# Refining a nanobody against an Erwiniaceae DUF551 protein

The starting design was a 121-residue nanobody modelled against a DUF551 domain-containing protein from Erwiniaceae.

Target sequence: MLKSFKWVEVGGDIPSDVLSTAYETGAGRVICAVCEVDEALQGVGFPRLVWAYLDMDYNGMICRNTGQDISQYVVRWLPVDGAA

Starting nanobody: QVQLVESGGGLVQPGGSLRLSCAASGITLSILNSGWYRQAPGKQRELVARSTSGGSTTYADSVKGRFTISRDNDKSTVYLQMNSLKPEDTAVYYCNILGEDTSTGRFYWSWGQGTQVTVSS

Structure prediction before any mutation:
Amino acid sequence: MLKSFKWVEVGGDIPSDVLSTAYETGAGRVICAVCEVDEALQGVGFPRLVWAYLDMDYNGMICRNTGQDISQYVVRWLPVDGAA
Amino acid sequence: QVQLVESGGGLVQPGGSLRLSCAASGITLSILNSGWYRQAPGKQRELVARSTSGGSTTYADSVKGRFTISRDNDKSTVYLQMNSLKPEDTAVYYCNILGEDTSTGRFYWSWGQGTQVTVSS
């Protein structure tokens, strides 16, 4: 069963057990997440919930499917276990 | 929630300078990564400058040589020094910080609410 994490508001604390899921990639250290995105991004065809990762070296939330930096549209994010 | 507060914006003539500041209110953060973004009316927010804990910096081509990002971890503050300002730099400027409150061990990824910079003759 997948580990259940809580939604993190932008500006809210990132729990330590979420940080322990961060892992190194060739591009840097990341935390996988599902992001709820605002209406502006939804209005151009994105779903309300987007698979993403927080790139801790880049300092941005990156959509997994498109590679776009969606940081400015994130309402809240749900960390997920990075074991894909 | 951690609130970031930008300051130092305002109205300035072309060729002038401003220094923006961004700090967390009420807590001390060790800044891991930081950035400045800007958004002009009707446009998407764009990266202006980024800094990492390792000292790496990145700038948008349009601001290279004119803008300098810096930090003071003792004051939990990120700065953007903006020189040789142009009308095209007019925008709301936002800071973004990935930081740690070392007294609690809690980490934050947060945005400020923005500060207006207007460059006009």

All structures and binding outcomes here were computed, not measured. Numbering runs sequentially along each chain and follows no antibody scheme.

The nanobody sat mostly on target loops. In CDR3, Phe107 and Trp109 made backbone hydrogen bonds with target Ile14 and Gly11, while their rings lay against hydrophobic side chains. Asn33 in CDR1 met target Met56 and Asn59, Arg50 in CDR2 engaged target Tyr58, and framework residues reached the helix around target Gln72. Each round began from the best design so far, called the parent sequence.

## 1. Thr52Gly

Thr52Gly was predicted to stabilize the complex. This CDR2 position only grazed target Asp57 before and after, but neighbouring Ser53 gained contact and a backbone hydrogen bond with that aspartate. Binder Arg106 also formed a salt bridge with target Asp13. Glycine's flexibility may have let CDR2 settle closer, and the replacement was kept.

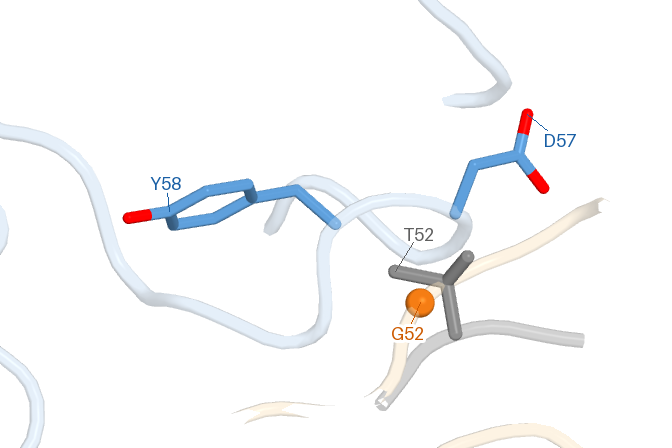
Thr52Gly near target Asp57 and Tyr58, with the old binder laid onto the new pose (old side chain gray, new orange, target residues blue). Each close-up shows one of several predicted models, with close polar atoms joined by dashes; a bond that most other predictions lack is treated as absent in the text.

## 2. Asn33Gln/Ser51Asp/Leu98Trp

Predicted affinity for Asn33Gln/Ser51Asp/Leu98Trp went down, and the parent sequence stayed. Binder Asn33 had hydrogen-bonded to the backbone of target Met56 and Asp57, Leu98 had rested against that methionine, and Ser51 had no consistent contact. The variant could not be placed reliably, so crowding by the larger side chains was only a possibility.

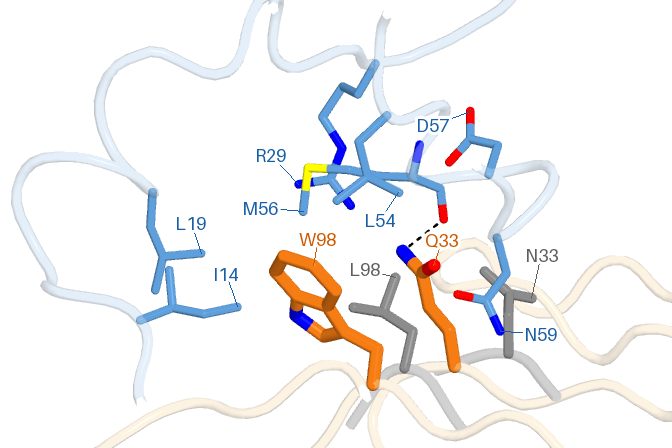
Asn33Gln and Leu98Trp near target Ile14, Leu54, Met56, Asp57 and Asn59.

## 3. Asn33Gly/Leu98Gln/Phe107Leu

Against the parent sequence, Asn33Gly/Leu98Gln/Phe107Leu was predicted to bind more weakly and was dropped. The replacements removed a hydrogen-bonding side chain, put a polar group where leucine had met target Met56, and removed the ring beside target Ile14 and Leu19. With the pose uncertain, none could be singled out.

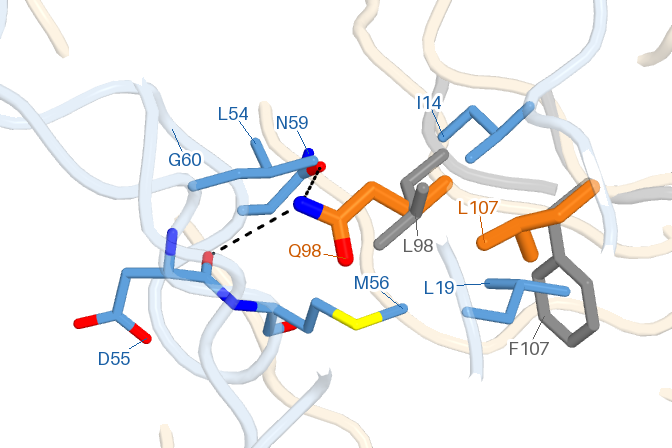
Phe107Leu and Leu98Gln near target Ile14, Leu19, Leu54 and Met56.

## 4. Tyr108Pro

Tyr108Pro greatly destabilized the modelled complex and was rejected. The tyrosine had lain against target Gly12 and Asp13, and no dependable pose emerged for the variant. Proline restricts the backbone, so it may have disturbed the hydrogen bonds made by binder Phe107 and Trp109 on either side.

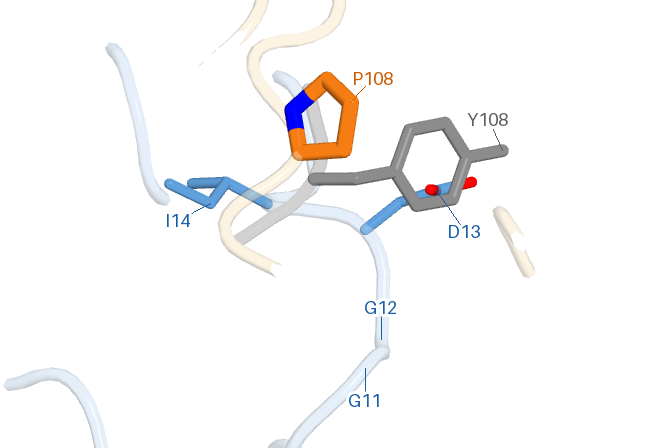
Tyr108Pro beside target Gly11, Gly12, Asp13 and Ile14.

## 5. Asn33Ser

Predicted affinity for Asn33Ser went up, and it entered the parent sequence. Serine lost the hydrogen bond to target Asp57 but kept the one to the Met56 backbone, along with the Asn59 contact. Binder Leu32 now touched target Met56, Ser34 bonded through its backbone to target Asn59, and Trp109 reached target Trp77. A shorter polar side chain probably let CDR1 approach more closely.

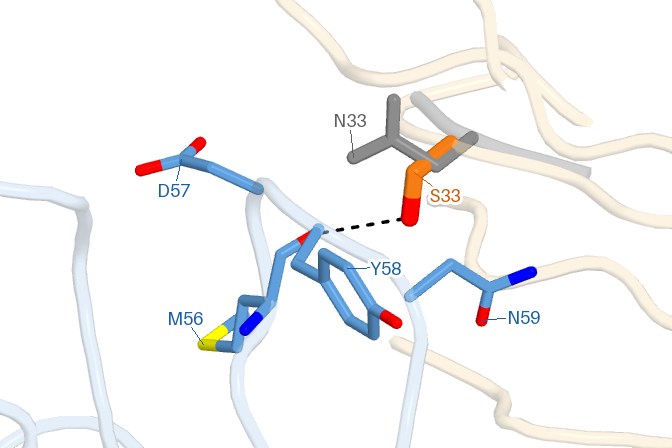
Asn33Ser beside target Met56, Asp57, Tyr58 and Asn59.

## 6. Arg50Asn/Phe107Pro/Ser110Asp

Arg50Asn/Phe107Pro/Ser110Asp was predicted to bind far more weakly than the parent sequence and was discarded. Its placement was unresolved, leaving several plausible causes. Asparagine could not reproduce the salt bridge from binder Arg50 to target Asp69, and proline may have disrupted backbone pairing with target Ile14. Binder Ser110 had made only marginal contact.

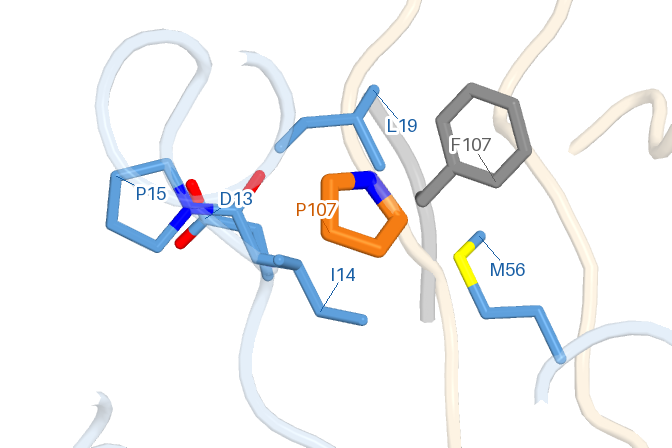
Phe107Pro near target Ile14, Leu19 and Met56, with the variant laid onto the earlier design's pose.

## 7. Ser34Ala

Ser34Ala left the predicted stability of the complex essentially unchanged and was not adopted. The backbone hydrogen bond to target Asn59 gave way to a glancing contact, suggesting that neither this bond nor the serine hydroxyl contributed much.

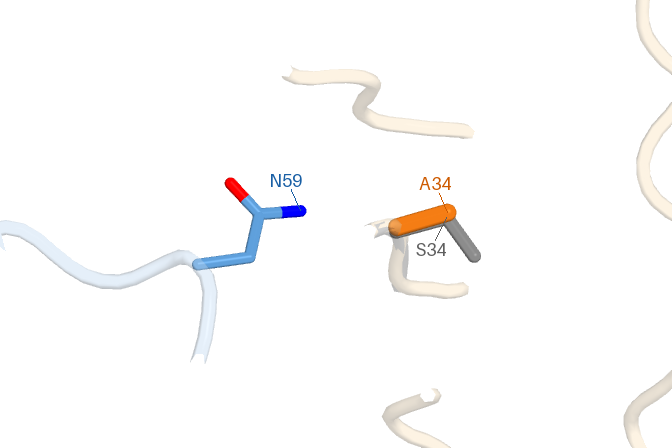
Ser34Ala beside target Asn59.

## 8. Leu32Tyr/Phe107His/Tyr108Lys

Predicted affinity for Leu32Tyr/Phe107His/Tyr108Lys stayed about the same, so the parent sequence stood. Tyr32 kept contact with target Met56 and added a hydrogen bond to Asp57. His107 held target Ile14 and Leu19 but lost Met56. Lys108 traded packing against target Gly12 and Asp13 for a salt bridge with the latter. Gains and losses may have cancelled.

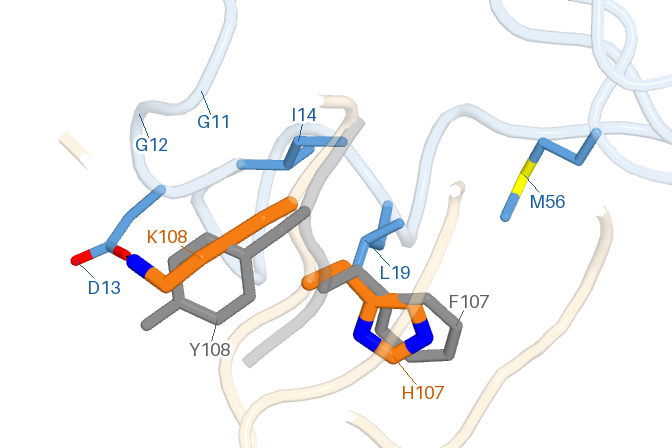
Phe107His and Tyr108Lys near target Gly12, Asp13, Ile14, Leu19 and Met56.

## 9. Arg106Ser

Arg106Ser and the parent sequence were predicted to bind about equally, and arginine stayed. A hydrogen bond replaced the salt bridge and packing with target Asp13, implying that a neutral polar partner sufficed there.

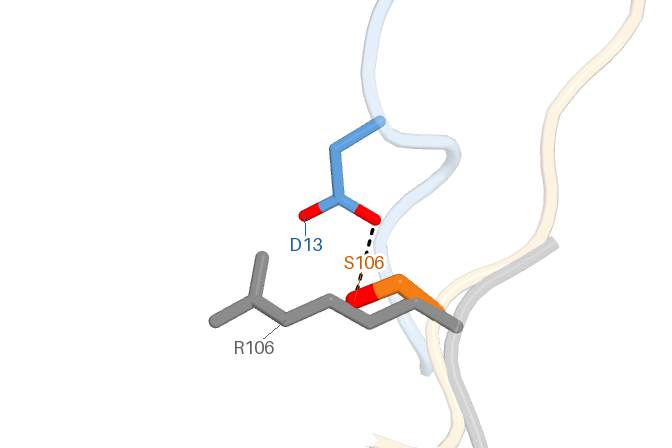
Arg106Ser beside target Asp13.

## 10. Arg50Met

Arg50Met sharply destabilized the predicted complex and was rejected. Methionine lay against target Tyr58 and Asn59 but lost arginine's hydrogen bonds to them and its salt bridge with Asp69. The contacts gained in round 5 also vanished. This site appeared to need arginine's charged, hydrogen-bonding tip as well as its length.

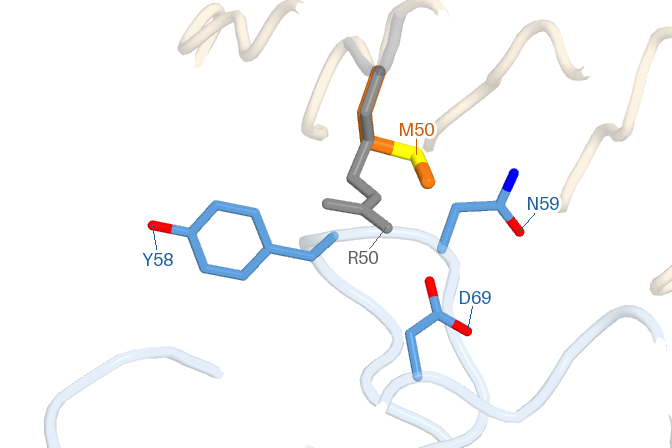
Arg50Met with target Tyr58, Asn59 and Asp69.

## 11. Ser33Arg/Ser53Ala/Phe107Arg

Predicted affinity for Ser33Arg/Ser53Ala/Phe107Arg fell steeply, and the variant was dropped. Arg33 gained a salt bridge with target Asp57, but Ala53 lost serine's hydrogen bonds to it. Arg107 kept its backbone bond to target Ile14 while losing packing against Ile14 and Met56. The round 5 gains disappeared again. The new charge pair apparently could not offset these combined losses.

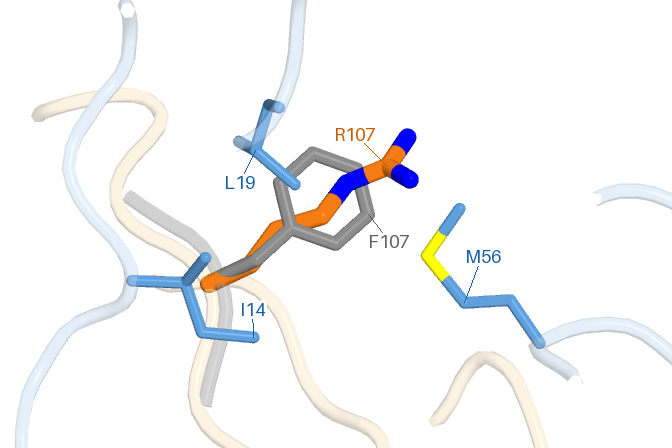
Phe107Arg with target Ile14, Leu19 and Met56.

## 12. Leu98Met

Leu98Met was predicted to bind more tightly than the parent sequence and was carried forward. Leucine had touched only target Met56, whereas methionine also reached Ile14 and Leu54. Its flexible, unbranched side chain seemed to fit this hydrophobic patch better, although binder Trp109 lost contact with target Trp77.

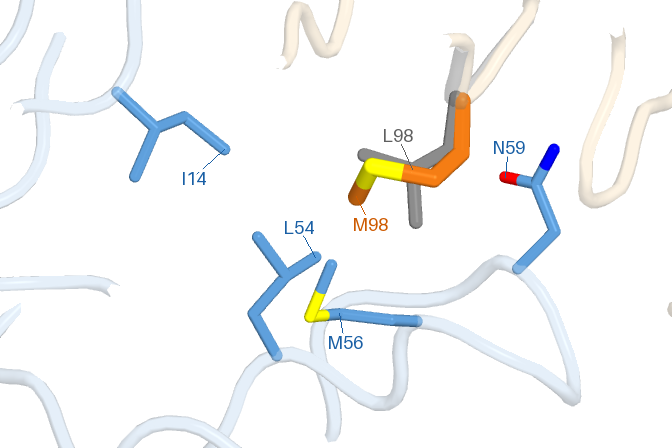
Leu98Met among target Ile14, Leu54, Met56 and Asn59.

## 13. Leu32Ile/Arg50Phe/Tyr108Arg

Leu32Ile/Arg50Phe/Tyr108Arg was computed to destabilize the complex severely and was set aside. No trustworthy pose was available to explain this. Phenylalanine could not supply the polar bonds from binder Arg50 to target Tyr58 and Asp69, echoing round 10, though the other replacements may have contributed.

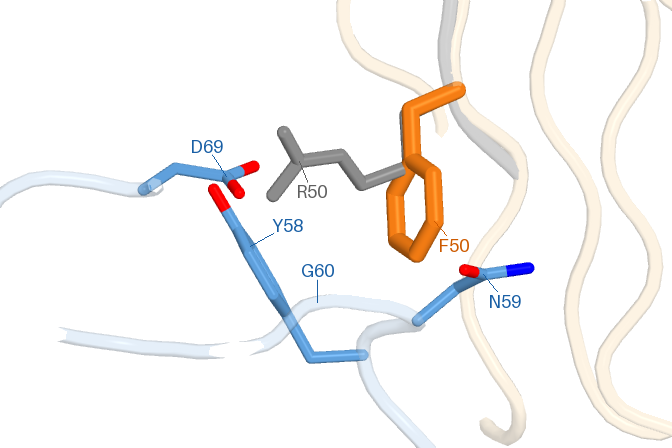
Arg50Phe near target Tyr58, Asn59 and Asp69, with the variant laid onto the earlier design's pose.

## 14. Ile97Asn/Phe107His/Ser110Gly

Predicted affinity for Ile97Asn/Phe107His/Ser110Gly rose, and all three replacements were kept. Their own contacts did not explain it: positions 97 and 110 still only brushed the target, and His107 retained target Ile14 and Leu19 but lost Met56.

Elsewhere, binder Gln1 bonded to the backbone of target Gly12, Val2 leaned on target Gly11, and Trp109 regained target Trp77. Binder Met98 and Trp111 lost target Leu54 and Val10, respectively. The nanobody may have shifted slightly, but no single replacement could be credited.

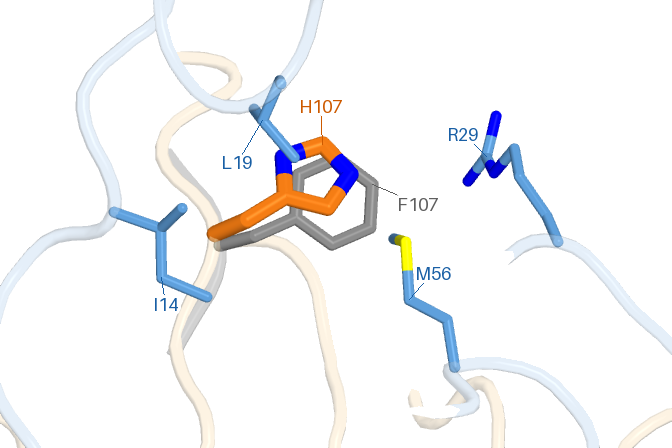
Phe107His near target Ile14, Leu19, Arg29 and Met56.

## 15. Ser33Val

Compared with the parent sequence, Ser33Val was predicted to bind far more weakly, so serine stayed. Valine still touched target Asn59, but the hydrogen bonds to Met56 and Asn59 were gone. Binder Gln1, Val2 and Leu32 also lost contacts, although Met98 regained target Leu54. A branched, nonpolar side chain was probably a poor partner for the target's polar backbone.

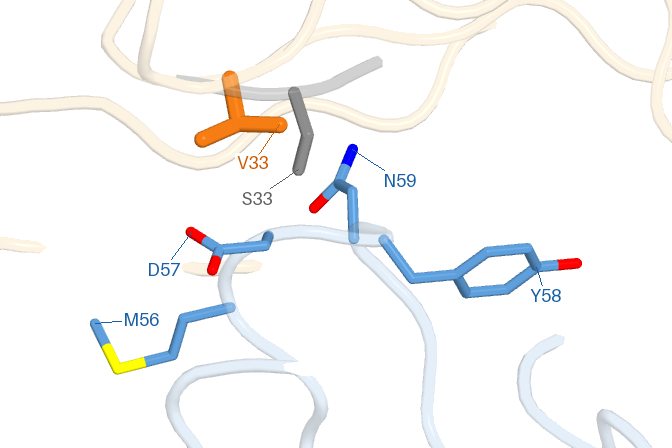
Ser33Val beside target Met56, Asp57, Tyr58 and Asn59.

## 16. Ser53Asp

Ser53Asp left the modelled complex about as stable and was not adopted. Aspartate kept the backbone bond and packing with target Asp57, but lost the side-chain hydrogen bond and brought like charges together. Binder Leu32 also lost target Met56. The tolerance suggested that backbone pairing mattered most at this position.

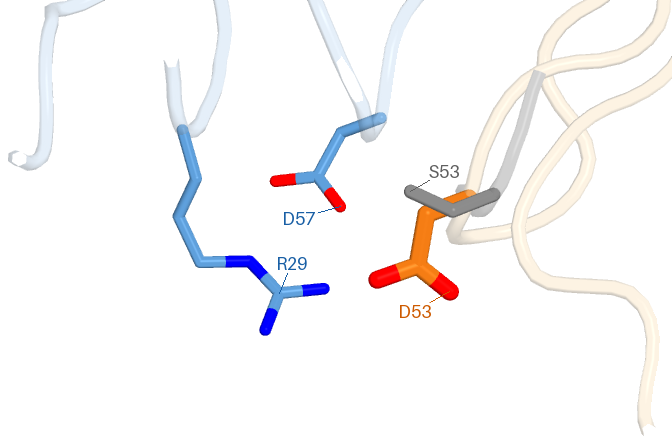
Ser53Asp near target Arg29 and Asp57.

## The resulting design

The best design came from round 14 and carried Asn33Ser/Thr52Gly/Ile97Asn/Leu98Met/Phe107His/Ser110Gly. Its interface was modelled confidently, and its predicted binding was far better than at the start.

Final sequence: QVQLVESGGGLVQPGGSLRLSCAASGITLSILSSGWYRQAPGKQRELVARSGSGGSTTYADSVKGRFTISRDNDKSTVYLQMNSLKPEDTAVYYCNNMGEDTSTGRHYWGWGQGTQVTVSS

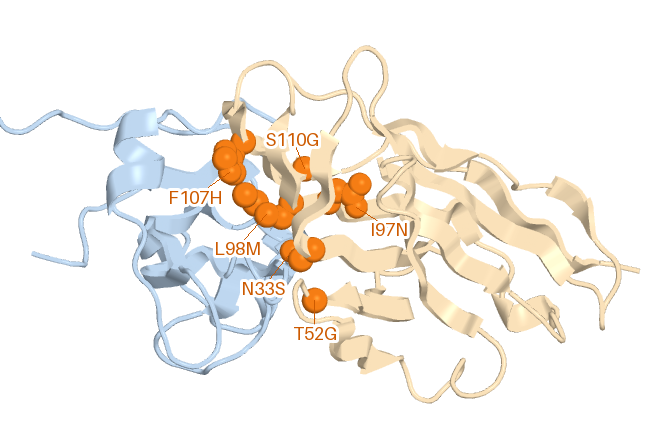
The final complex, with the target pale blue, the binder pale orange and side chains that differ from the start as orange spheres.

## What this target wants from a binder

Along the target's Met56 to Asn59 stretch, the predictions favored a small hydrogen-bonding serine at binder position 33, glycine at 52, and arginine at 50, which also reached target Asp69. Against the hydrophobic patch around target Ile14 and Met56, they favored methionine at 98 and accepted phenylalanine or histidine at 107. Binder Trp109 made broad contacts but was never varied, while positions 34, 53 and 106 each tolerated a replacement.

The predictions argued against nonpolar replacements for binder Ser33 or Arg50, and against proline where CDR3 paired with the target backbone. Larger side chains at 33 also fared poorly, though only in combinations. Overall, they favored preserving backbone pairing and close fit over adding new salt bridges.